# A minibinder for a polyketide cyclase

Our target is a polyketide cyclase from Pseudomonadota.

Here is its sequence: MTEFQFVTEWRISASLAEVYEAITHCLDWPKWWQGSEKVEKLVIGDTNGVGCVHRFIWKGRIPYRLIFDIRVTRIVPLAVIEGQAYGEVIGTGRWNFFHEDGMTIVRFEWHVRINRLWMNLVAPLALPLFRWNHHQIMQQGAEGLARLLHSRLEFVHTSTYSV

And here is the starting minibinder: SNMAERLVAFPNEELYRLLDVVRDYFESILRRAPDPRIERDLEEFLRLKADIQDRLEAGESKSSPEVREKIRRVARLVTIAFDELFRQLFN

This is the structural model for those sequences.
């Protein structure tokens, strides 16, 4: 079973609240995050947003639509958004937010396995493409967010771990 | 690993999904850099894709010698498409 672990860090010269708000309003991602084709709310969560479910449709630089749902499992306001992924990938995602030295630091942890037979079949050929595509999506997000907030993007890096 | 043998074991829908993706990859490759060799590969791929789909929709088994051989040829073209797309994106 093909599995990926990615850790991305963004450093953006914008307020913590602005960055947190933009990421939590995921229905708006298609407006500013290149590669986010569509986001749909499927389930309304509690008053804090825990238990909400959204469907994400991604189309990065690889000509393929990736479709999965995220259930939010934990929220610490202005600090953590954690969720479980289901669909064409299965796993977990966690957003962490920090502020220091006039910058907001976003750390996104994405740990998923492929849940489509044909994708697992071609994985030995396509691993660098899948990794590259994730790096591009995260780069596009950082750039889109900086434009949305009229801020400087100071740093973007994605680390990939094989399992 | 033998991609062709694994493709024979797949549900038809998974095979069709892969074939559609690979067609899209060949087309993307050619839009970025026209190349007569890749054009011939795409032409062969499209003939095989259509023939495999027509035979399977008519009820022929993926285990039949003729369909297996067409899937084997397709598997080689799948490899070519991914290798060429990788080369374009990283060179």
């Amino acid at each position: 079973m093909t599995e990926f672990q990615f850790v991305t860090e963004w450093r953006i010269s914008a307020s913590l609240a602005e960055v947190y708000e933009a990421i939590t309003h995921c229905l708006d991602w298609p407006k500013w995050w290149q590669g986010s084709e569509k986001v749909e709310k499927l389930v309304i969560g509690d008053t804090n947003g825990v238990g909400c479910v959204h469907r994400f449709i991604w189309k990065g630089r690889i000509p393929y639509r990736l479709i999965f749902d995220i259930r939010v499992t934990r929220i610490v306001p202005l600090a953590v958004i954690e969720g479980q992924a289901y669909g064409e990938v299965i796993g977990t995602g966690r957003w962490n937010f920090f502020h220091e030295d006039g910058m907001t630091i976003v750390r996104f942890e994405w740990h998923v396995r492929i849940n489509r037979l044909w994708m697992n079949l071609v994985a030995p050929l396509a691993l660098p493409l899948f990794r590259w595509n994730h790096h591009q999506i995260m780069q596009q997000g950082a750039e889109g967010l900086a434009r949305l907030l009229h801020s400087r993007l100071e740093f973007v890096h994605t680390s990939t771990y094989s399992v | 690993s033998n991609m062709a043998e694994r493709l024979v074991a797949f549900p038809n829908e998974e095979l069709y999904r892969l074939l559609d993706v690979v067609r899209d990859y060949f087309e993307s490759i050619l839009r970025r850099a026209p190349d007569p060799r890749i054009e011939r590969d795409l032409e062969e791929f499209l003939r095989l894709k259509a023939d495999i789909q027509d035979r399977l929709e008519a009820g022929e088994s993926k285990s039949s010698p003729e369909v297996r051989e067409k899937i084997r040829r397709v598997a080689r073209l799948v490899t070519i498409a991914f290798d060429e797309l990788f080369r374009q994106l990283f060179n």

Every structure and binding outcome we discuss comes from computational prediction rather than measurement.

## The binder's helices 2 and 4

In round one, the mutation is valine 21 to phenylalanine, in the binder's helix 2, and the variant is predicted to bind worse. The original valine nestles against the target's Tyr64 and Trp118. With phenylalanine, the binder cannot be placed reliably, so we have no new contacts to inspect. Perhaps the ring is too bulky for that spot. The starting design remains the running best.

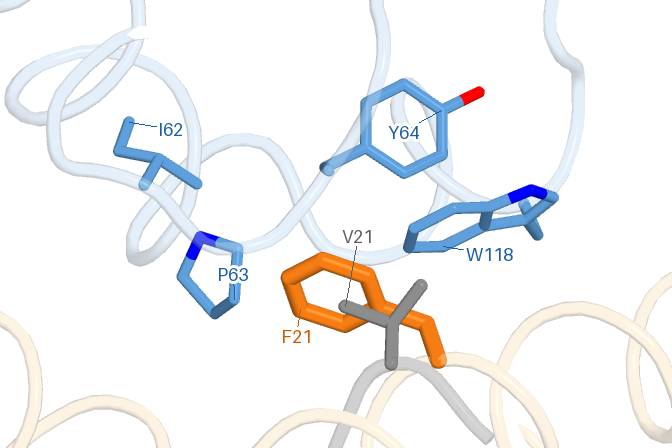
Valine 21 to phenylalanine, with the old side chain in gray, the new one in orange, and the target's Ile62, Pro63, Tyr64 and Trp118 in blue. The close-ups each come from a single predicted structure, whose polar contacts are dashed; only those that persist from model to model count as bonds in the text.

Round two takes us to helix 4 for a pair of mutations, phenylalanine 82 to aspartate and phenylalanine 86 to leucine. Predicted binding gets worse. Beforehand, the binder's Phe82 lies against the target's Val122 and Ala126, and Phe86 covers the target's Pro128 and Leu129. Afterward, the arrangement is uncertain. A charge pressed against nonpolar side chains is usually costly, so you might suspect the aspartate, but this round cannot separate the two mutations.

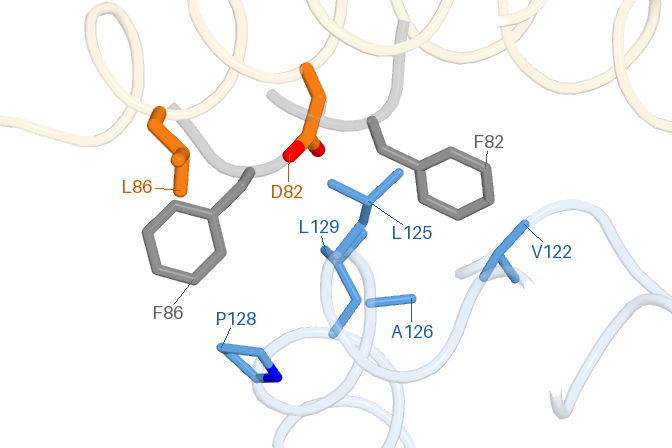
Phenylalanine 82 to aspartate and phenylalanine 86 to leucine, overlaid on the earlier design's pose, with the target's Val122, Ala126, Pro128 and Leu129.

Round three combines leucine 18 to phenylalanine, in helix 2, with phenylalanine 90 to leucine, in helix 4. This variant is predicted to bind about as well as the running best. The new ring at 18 keeps leucine's contact with the target's Trp118 and also reaches Val122, while position 90 lets go of the target's Trp132. Elsewhere, the binder's Leu89 picks up the target's Leu129, and the binder's Val21 loses the target's Tyr64. Gains and losses may cancel, and neither mutation is kept.

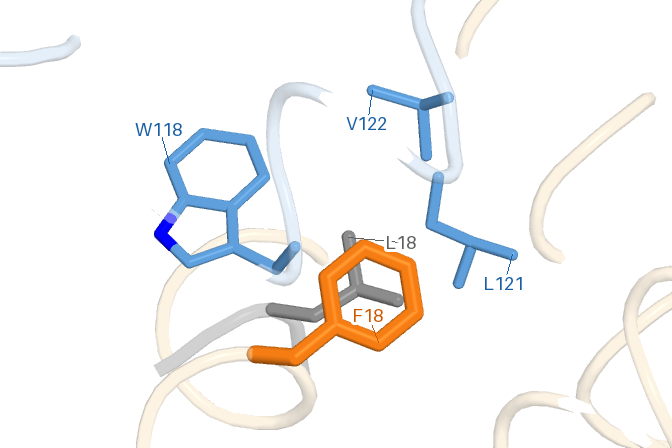
Leucine 18 to phenylalanine, beside the target's Trp118, Leu121 and Val122.

In round four we have leucine 18 to valine on its own, and the prediction is worse binding. Leucine rests on the target's Trp118, whereas the valine variant gives no trustworthy complex. Valine is shorter and branches right beside the backbone, so it may struggle to reach that ring. We stay with the starting design.

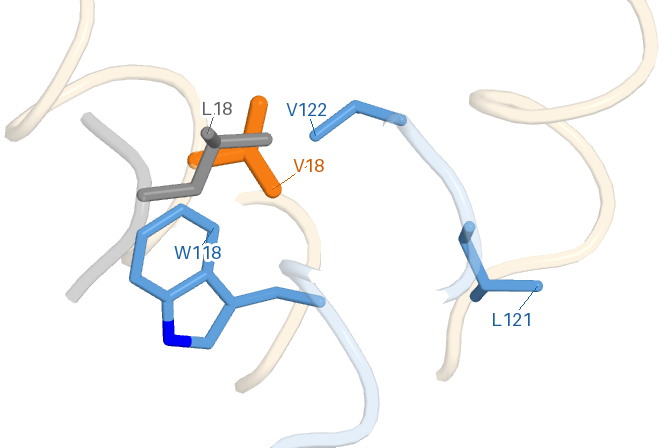
Leucine 18 to valine, with the target's Trp118, Leu121 and Val122.

## The target's Arg116 and the nonpolar surface beyond it

Round five changes arginine 17 to glutamine, in helix 2. The design is predicted to bind far better. Think about what the arginine faces: it leans on the target's Trp118, but it also holds a positive charge close to the target's Arg116. Glutamine stays against Trp118 and forms hydrogen bonds to both of those residues. The likely explanation is that repulsion gives way to a well-matched polar interaction, outweighing a lost contact between the binder's Phe10 and the target's Trp118. The Gln17 design becomes the running best.

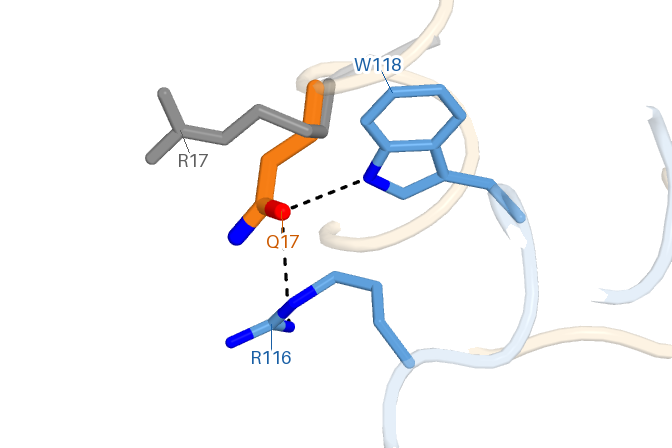
Arginine 17 to glutamine, next to the target's Arg116 and Trp118.

For round six, the mutation is phenylalanine 82 to glycine, and predicted binding is far worse. In the running best, this helix 4 ring spans the target's Val122, Ala126 and Leu129. Without it, there is no dependable placement of the binder. Glycine offers no side chain to cover that surface and also tends to loosen helices, and either effect could contribute.

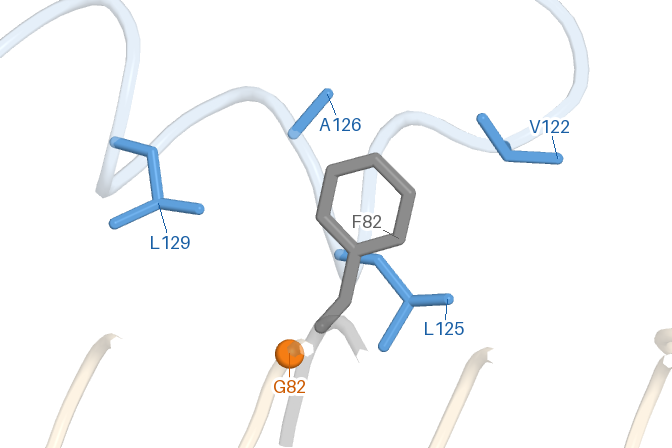
Phenylalanine 82 to glycine, with the target's Val122, Leu125, Ala126 and Leu129.

Round seven, tyrosine 25 to arginine in helix 2, gives a variant expected to bind much worse. The tyrosine lies against Pro63 in a target loop, and aromatic rings are good partners for proline. The arginine complex is too uncertain to read, but a flexible, charged side chain is plausibly a poor substitute for that flat face.

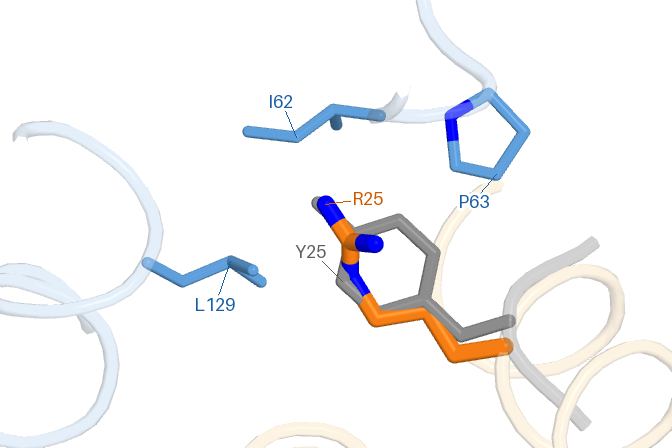
Tyrosine 25 to arginine, with the target's Ile62, Pro63 and Leu129.

In round eight, the mutation is leucine 18 to isoleucine. The prediction is far worse binding, even though the two residues contain the same atoms. We cannot tell what becomes of leucine's contact with the target's Trp118, because no reliable complex emerges. Notice, though, that isoleucine, like valine, branches at its first side-chain carbon. That shape may fit poorly against the tryptophan or sit less comfortably in the helix.

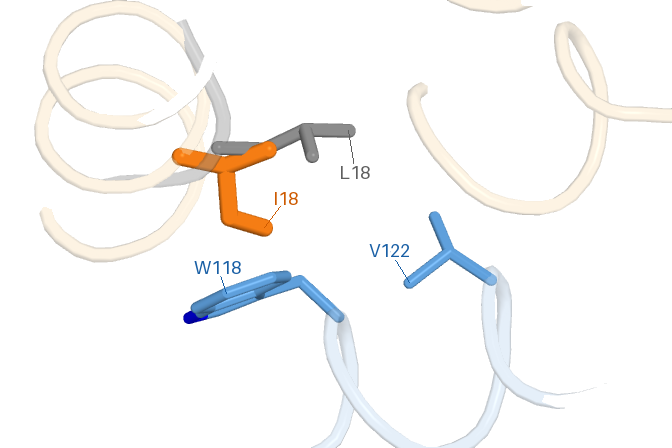
Leucine 18 to isoleucine, superimposed on the earlier design's pose, with the target's Trp118 and Val122.

Round nine changes phenylalanine 82 to isoleucine, leaving predicted binding essentially unchanged. Isoleucine holds on to the target's Val122 and Ala126 and trades Leu129 for Leu125, while the binder's Phe86 picks up the contact with Leu129. So an aromatic ring seems optional here, provided a sizeable hydrophobic side chain takes its place. The running best keeps Phe82.

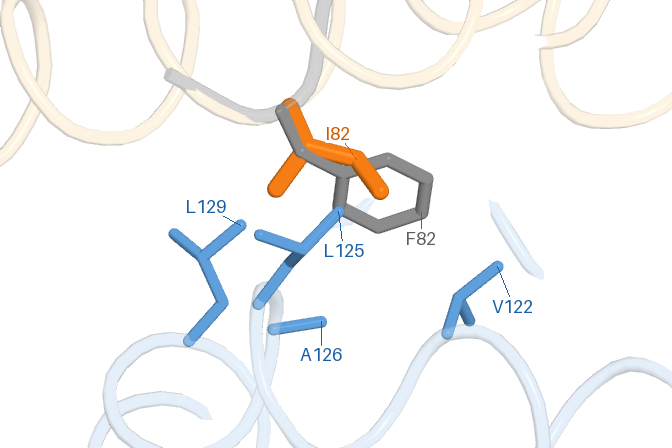
Phenylalanine 82 to isoleucine, among the target's Val122, Leu125, Ala126 and Leu129.

With round ten comes glutamine 17 to methionine, which is predicted to bind far worse. Methionine touches the target's Arg116 and Trp118, but glutamine's hydrogen bonds to them are gone. Meanwhile, contact with the target's Leu129 passes from the binder's Leu85 to its Phe86. Since methionine is uncharged too, we can infer that glutamine offers more than relief from repulsion, and that its hydrogen bonds probably matter in their own right.

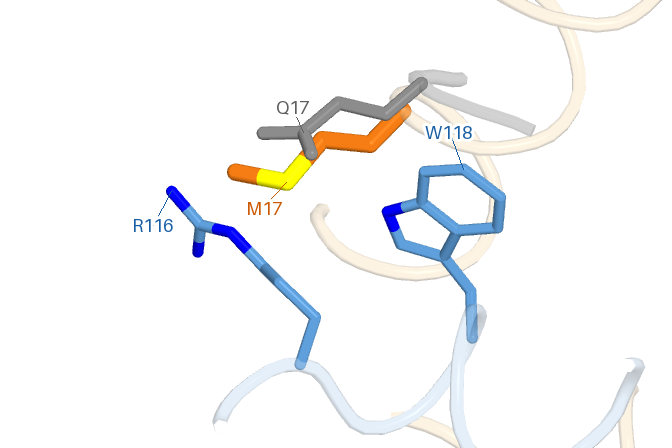
Glutamine 17 to methionine, beside the target's Arg116 and Trp118.

Round eleven pairs leucine 18 to phenylalanine with tyrosine 25 to valine, both in helix 2. Together they make predicted binding much worse. The ring at 18 extends from the target's Trp118 to Leu121 and Val122, valine still meets the target's Pro63, and the binder's Phe10 regains contact with Trp118. However, the binder's Glu14 loses its hydrogen bond to that tryptophan's backbone, and Gln17 loses its bond to the same residue. Extra nonpolar contact apparently fails to make up for this. Neither mutation appears alone, so we cannot assign the blame.

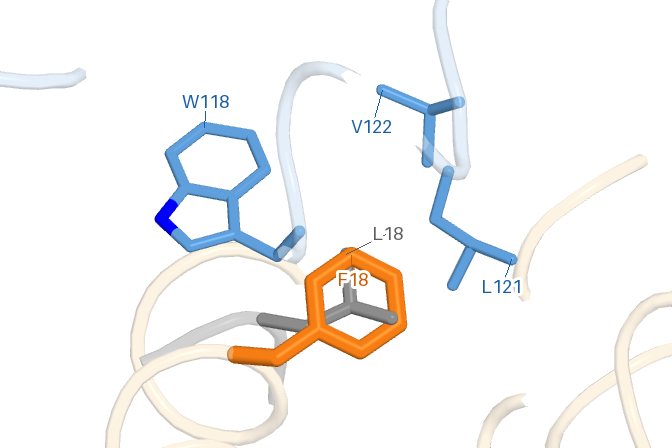
Leucine 18 to phenylalanine, shown with the target's Trp118, Leu121 and Val122.

## Helix 4 and the binder's N-terminal segment

Round twelve changes leucine 89 to tryptophan, near the end of helix 4, and the modelled binding is worse. Leucine touches the target's Trp132. Tryptophan keeps that partner and also reaches the target's Arg61, Ile62 and Leu129. These contacts do not explain the decline, and they remind us that touching more of the target need not help. The running best still differs from the start only by Gln17.

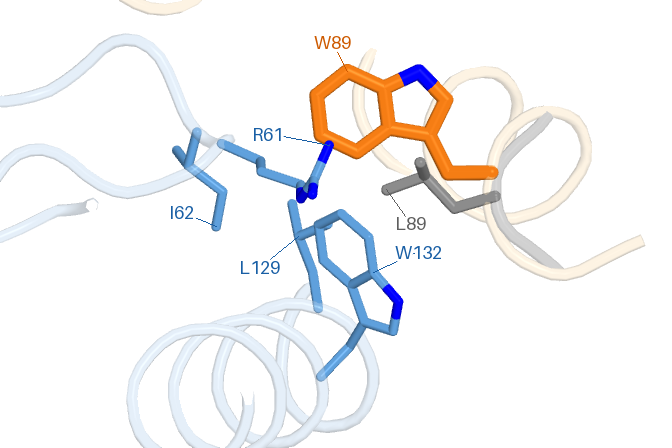
Leucine 89 to tryptophan, with the target's Arg61, Ile62, Leu129 and Trp132.

In round thirteen, we have phenylalanine 10 to valine, in the loop after helix 1, and leucine 85 to threonine, in helix 4. This variant is predicted to bind worse. Where the binder's Phe10 covers the target's Leu117 and Leu121, valine only grazes Leu121. Threonine preserves position 85's contact with the target's Leu129, and the binder's Met3 and Thr79 both gain the target's Leu125. Losing the ring's coverage is a reasonable suspect, although the more polar threonine may share responsibility.

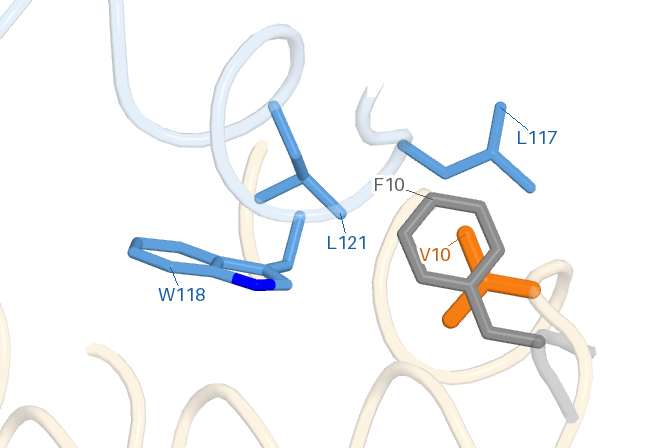
Phenylalanine 10 to valine, near the target's Leu117, Trp118 and Leu121.

Round fourteen is phenylalanine 86 to glutamate, in helix 4, and the prediction is better binding. In the running best, the ring touches the target's Pro128, while glutamate lies along both Pro128 and Leu129. No salt bridge or hydrogen bond to the target appears, so the contacts explain this only in part. Possibly glutamate's carbon stem supplies enough nonpolar surface while its charged tip stays in water. Glu86 joins Gln17 in the running best.

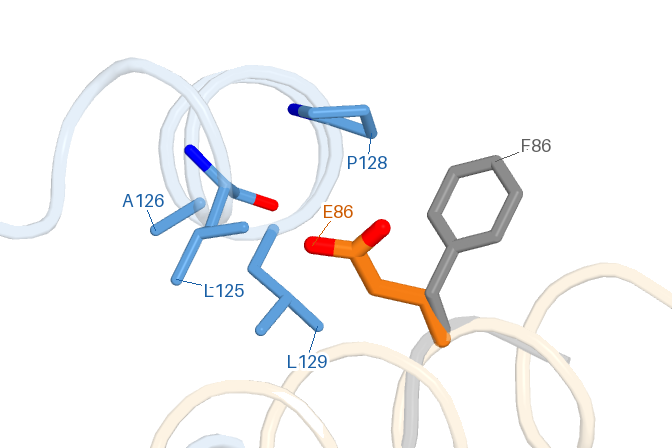
Phenylalanine 86 to glutamate, with the target's Leu125, Ala126, Pro128 and Leu129.

Round fifteen moves to helix 1 with methionine 3 to tryptophan. Predicted binding worsens. Both side chains rest against the target's Leu121, so the bigger ring finds no new partner, and the contacts give no clear reason for the loss. Met3 stays.

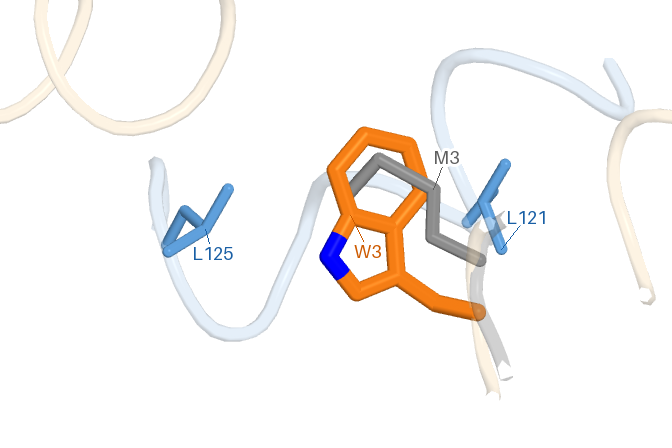
Methionine 3 to tryptophan, beside the target's Leu121 and Leu125.

In round sixteen, phenylalanine 82 to valine yields a design expected to bind far worse. Valine keeps the target's Ala126 and gains Leu125, but loses Val122 and Leu129. Recall that isoleucine, only a carbon larger, retains Val122 and is tolerated. That points to reaching Val122 as an important job for position 82, with the caution that the isoleucine variant carries Phe86 and this one carries Glu86.

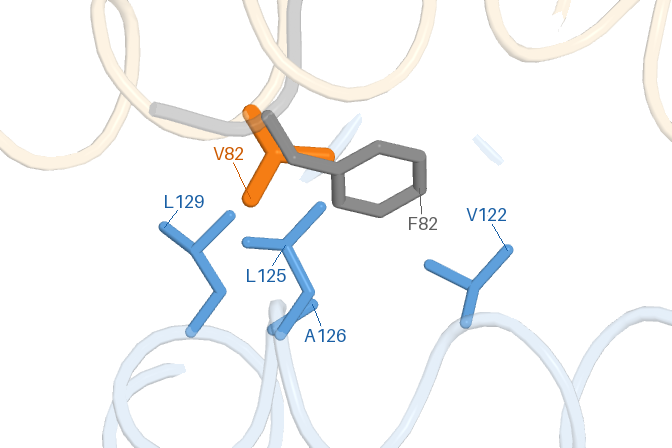
Phenylalanine 82 to valine, with the target's Val122, Leu125, Ala126 and Leu129.

Round seventeen brings two helix 4 mutations, aspartate 83 to arginine and phenylalanine 90 to isoleucine. The result is predicted to bind better. Aspartate only brushes the target's Leu125, whereas arginine settles against it, presumably using its longer carbon stem. Isoleucine keeps the ring's contacts with the target's Pro128, Leu129 and Trp132. Elsewhere, the binder's Phe82 and Leu85 both give up Leu129. Either mutation, or both, could account for the gain, and the two enter the running best together.

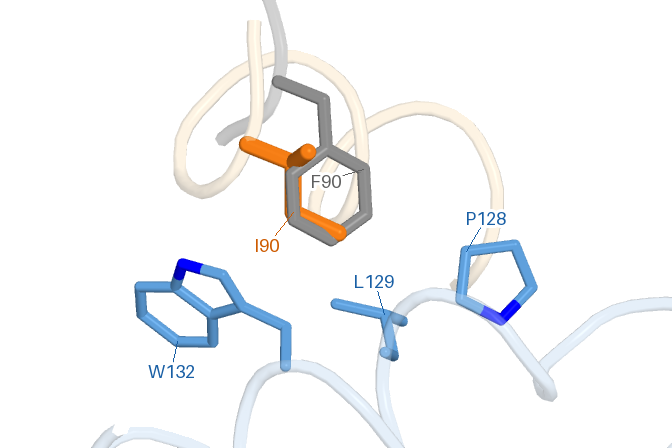
Phenylalanine 90 to isoleucine, against the target's Pro128, Leu129 and Trp132.

## The whole interface

That makes the design from round seventeen our overall best. It carries Gln17, Arg83, Glu86 and Ile90, its interface is modelled with confidence, and it is predicted to bind far better than the starting design.

Here is its sequence: SNMAERLVAFPNEELYQLLDVVRDYFESILRRAPDPRIERDLEEFLRLKADIQDRLEAGESKSSPEVREKIRRVARLVTIAFRELERQLIN

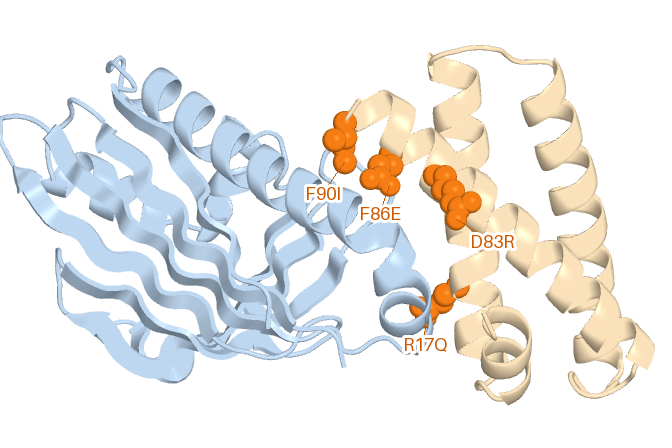
The whole final complex, with the target in pale blue, the binder in pale orange, and side chains that differ from the start as orange spheres.

So what does this target want from a binder? The predictions favor a mostly hydrophobic interface with a precise polar patch around the target's Arg116. There, the binder's Glu14 forms a salt bridge with Arg116 and hydrogen bonds to the backbone of Leu117 and Trp118. At binder position 17, a neutral side chain that can hydrogen bond to Arg116 and Trp118 is favored, with glutamine well ahead of positively charged arginine or nonpolar methionine.

Further along the binder's helix 2, the predictions favor leucine at 18 and a compact valine at 21 against the target's Trp118, and tyrosine at 25 against the target's Ile62 and Pro63. Toward the N-terminus, the binder's Met3 and Phe10 help cover the target's Leu121, with the ring also reaching Leu117.

On helix 4, position 82 does best with a hydrophobic side chain large enough to reach the target's Val122, such as phenylalanine or isoleucine. Position 86 favors glutamate over phenylalanine, while Arg83 and Ile90 are supported only as a pair. The binder's Leu89 and Ile90 supply nonpolar cover for the target's Trp132.

The predictions argue against valine or isoleucine at binder position 18, arginine at 25, small residues at 82, and bulky rings at 3, 21 and 89. Above all, they favor side chains that match the shape of the surface and preserve the hydrogen bonds around the target's Arg116 and Trp118.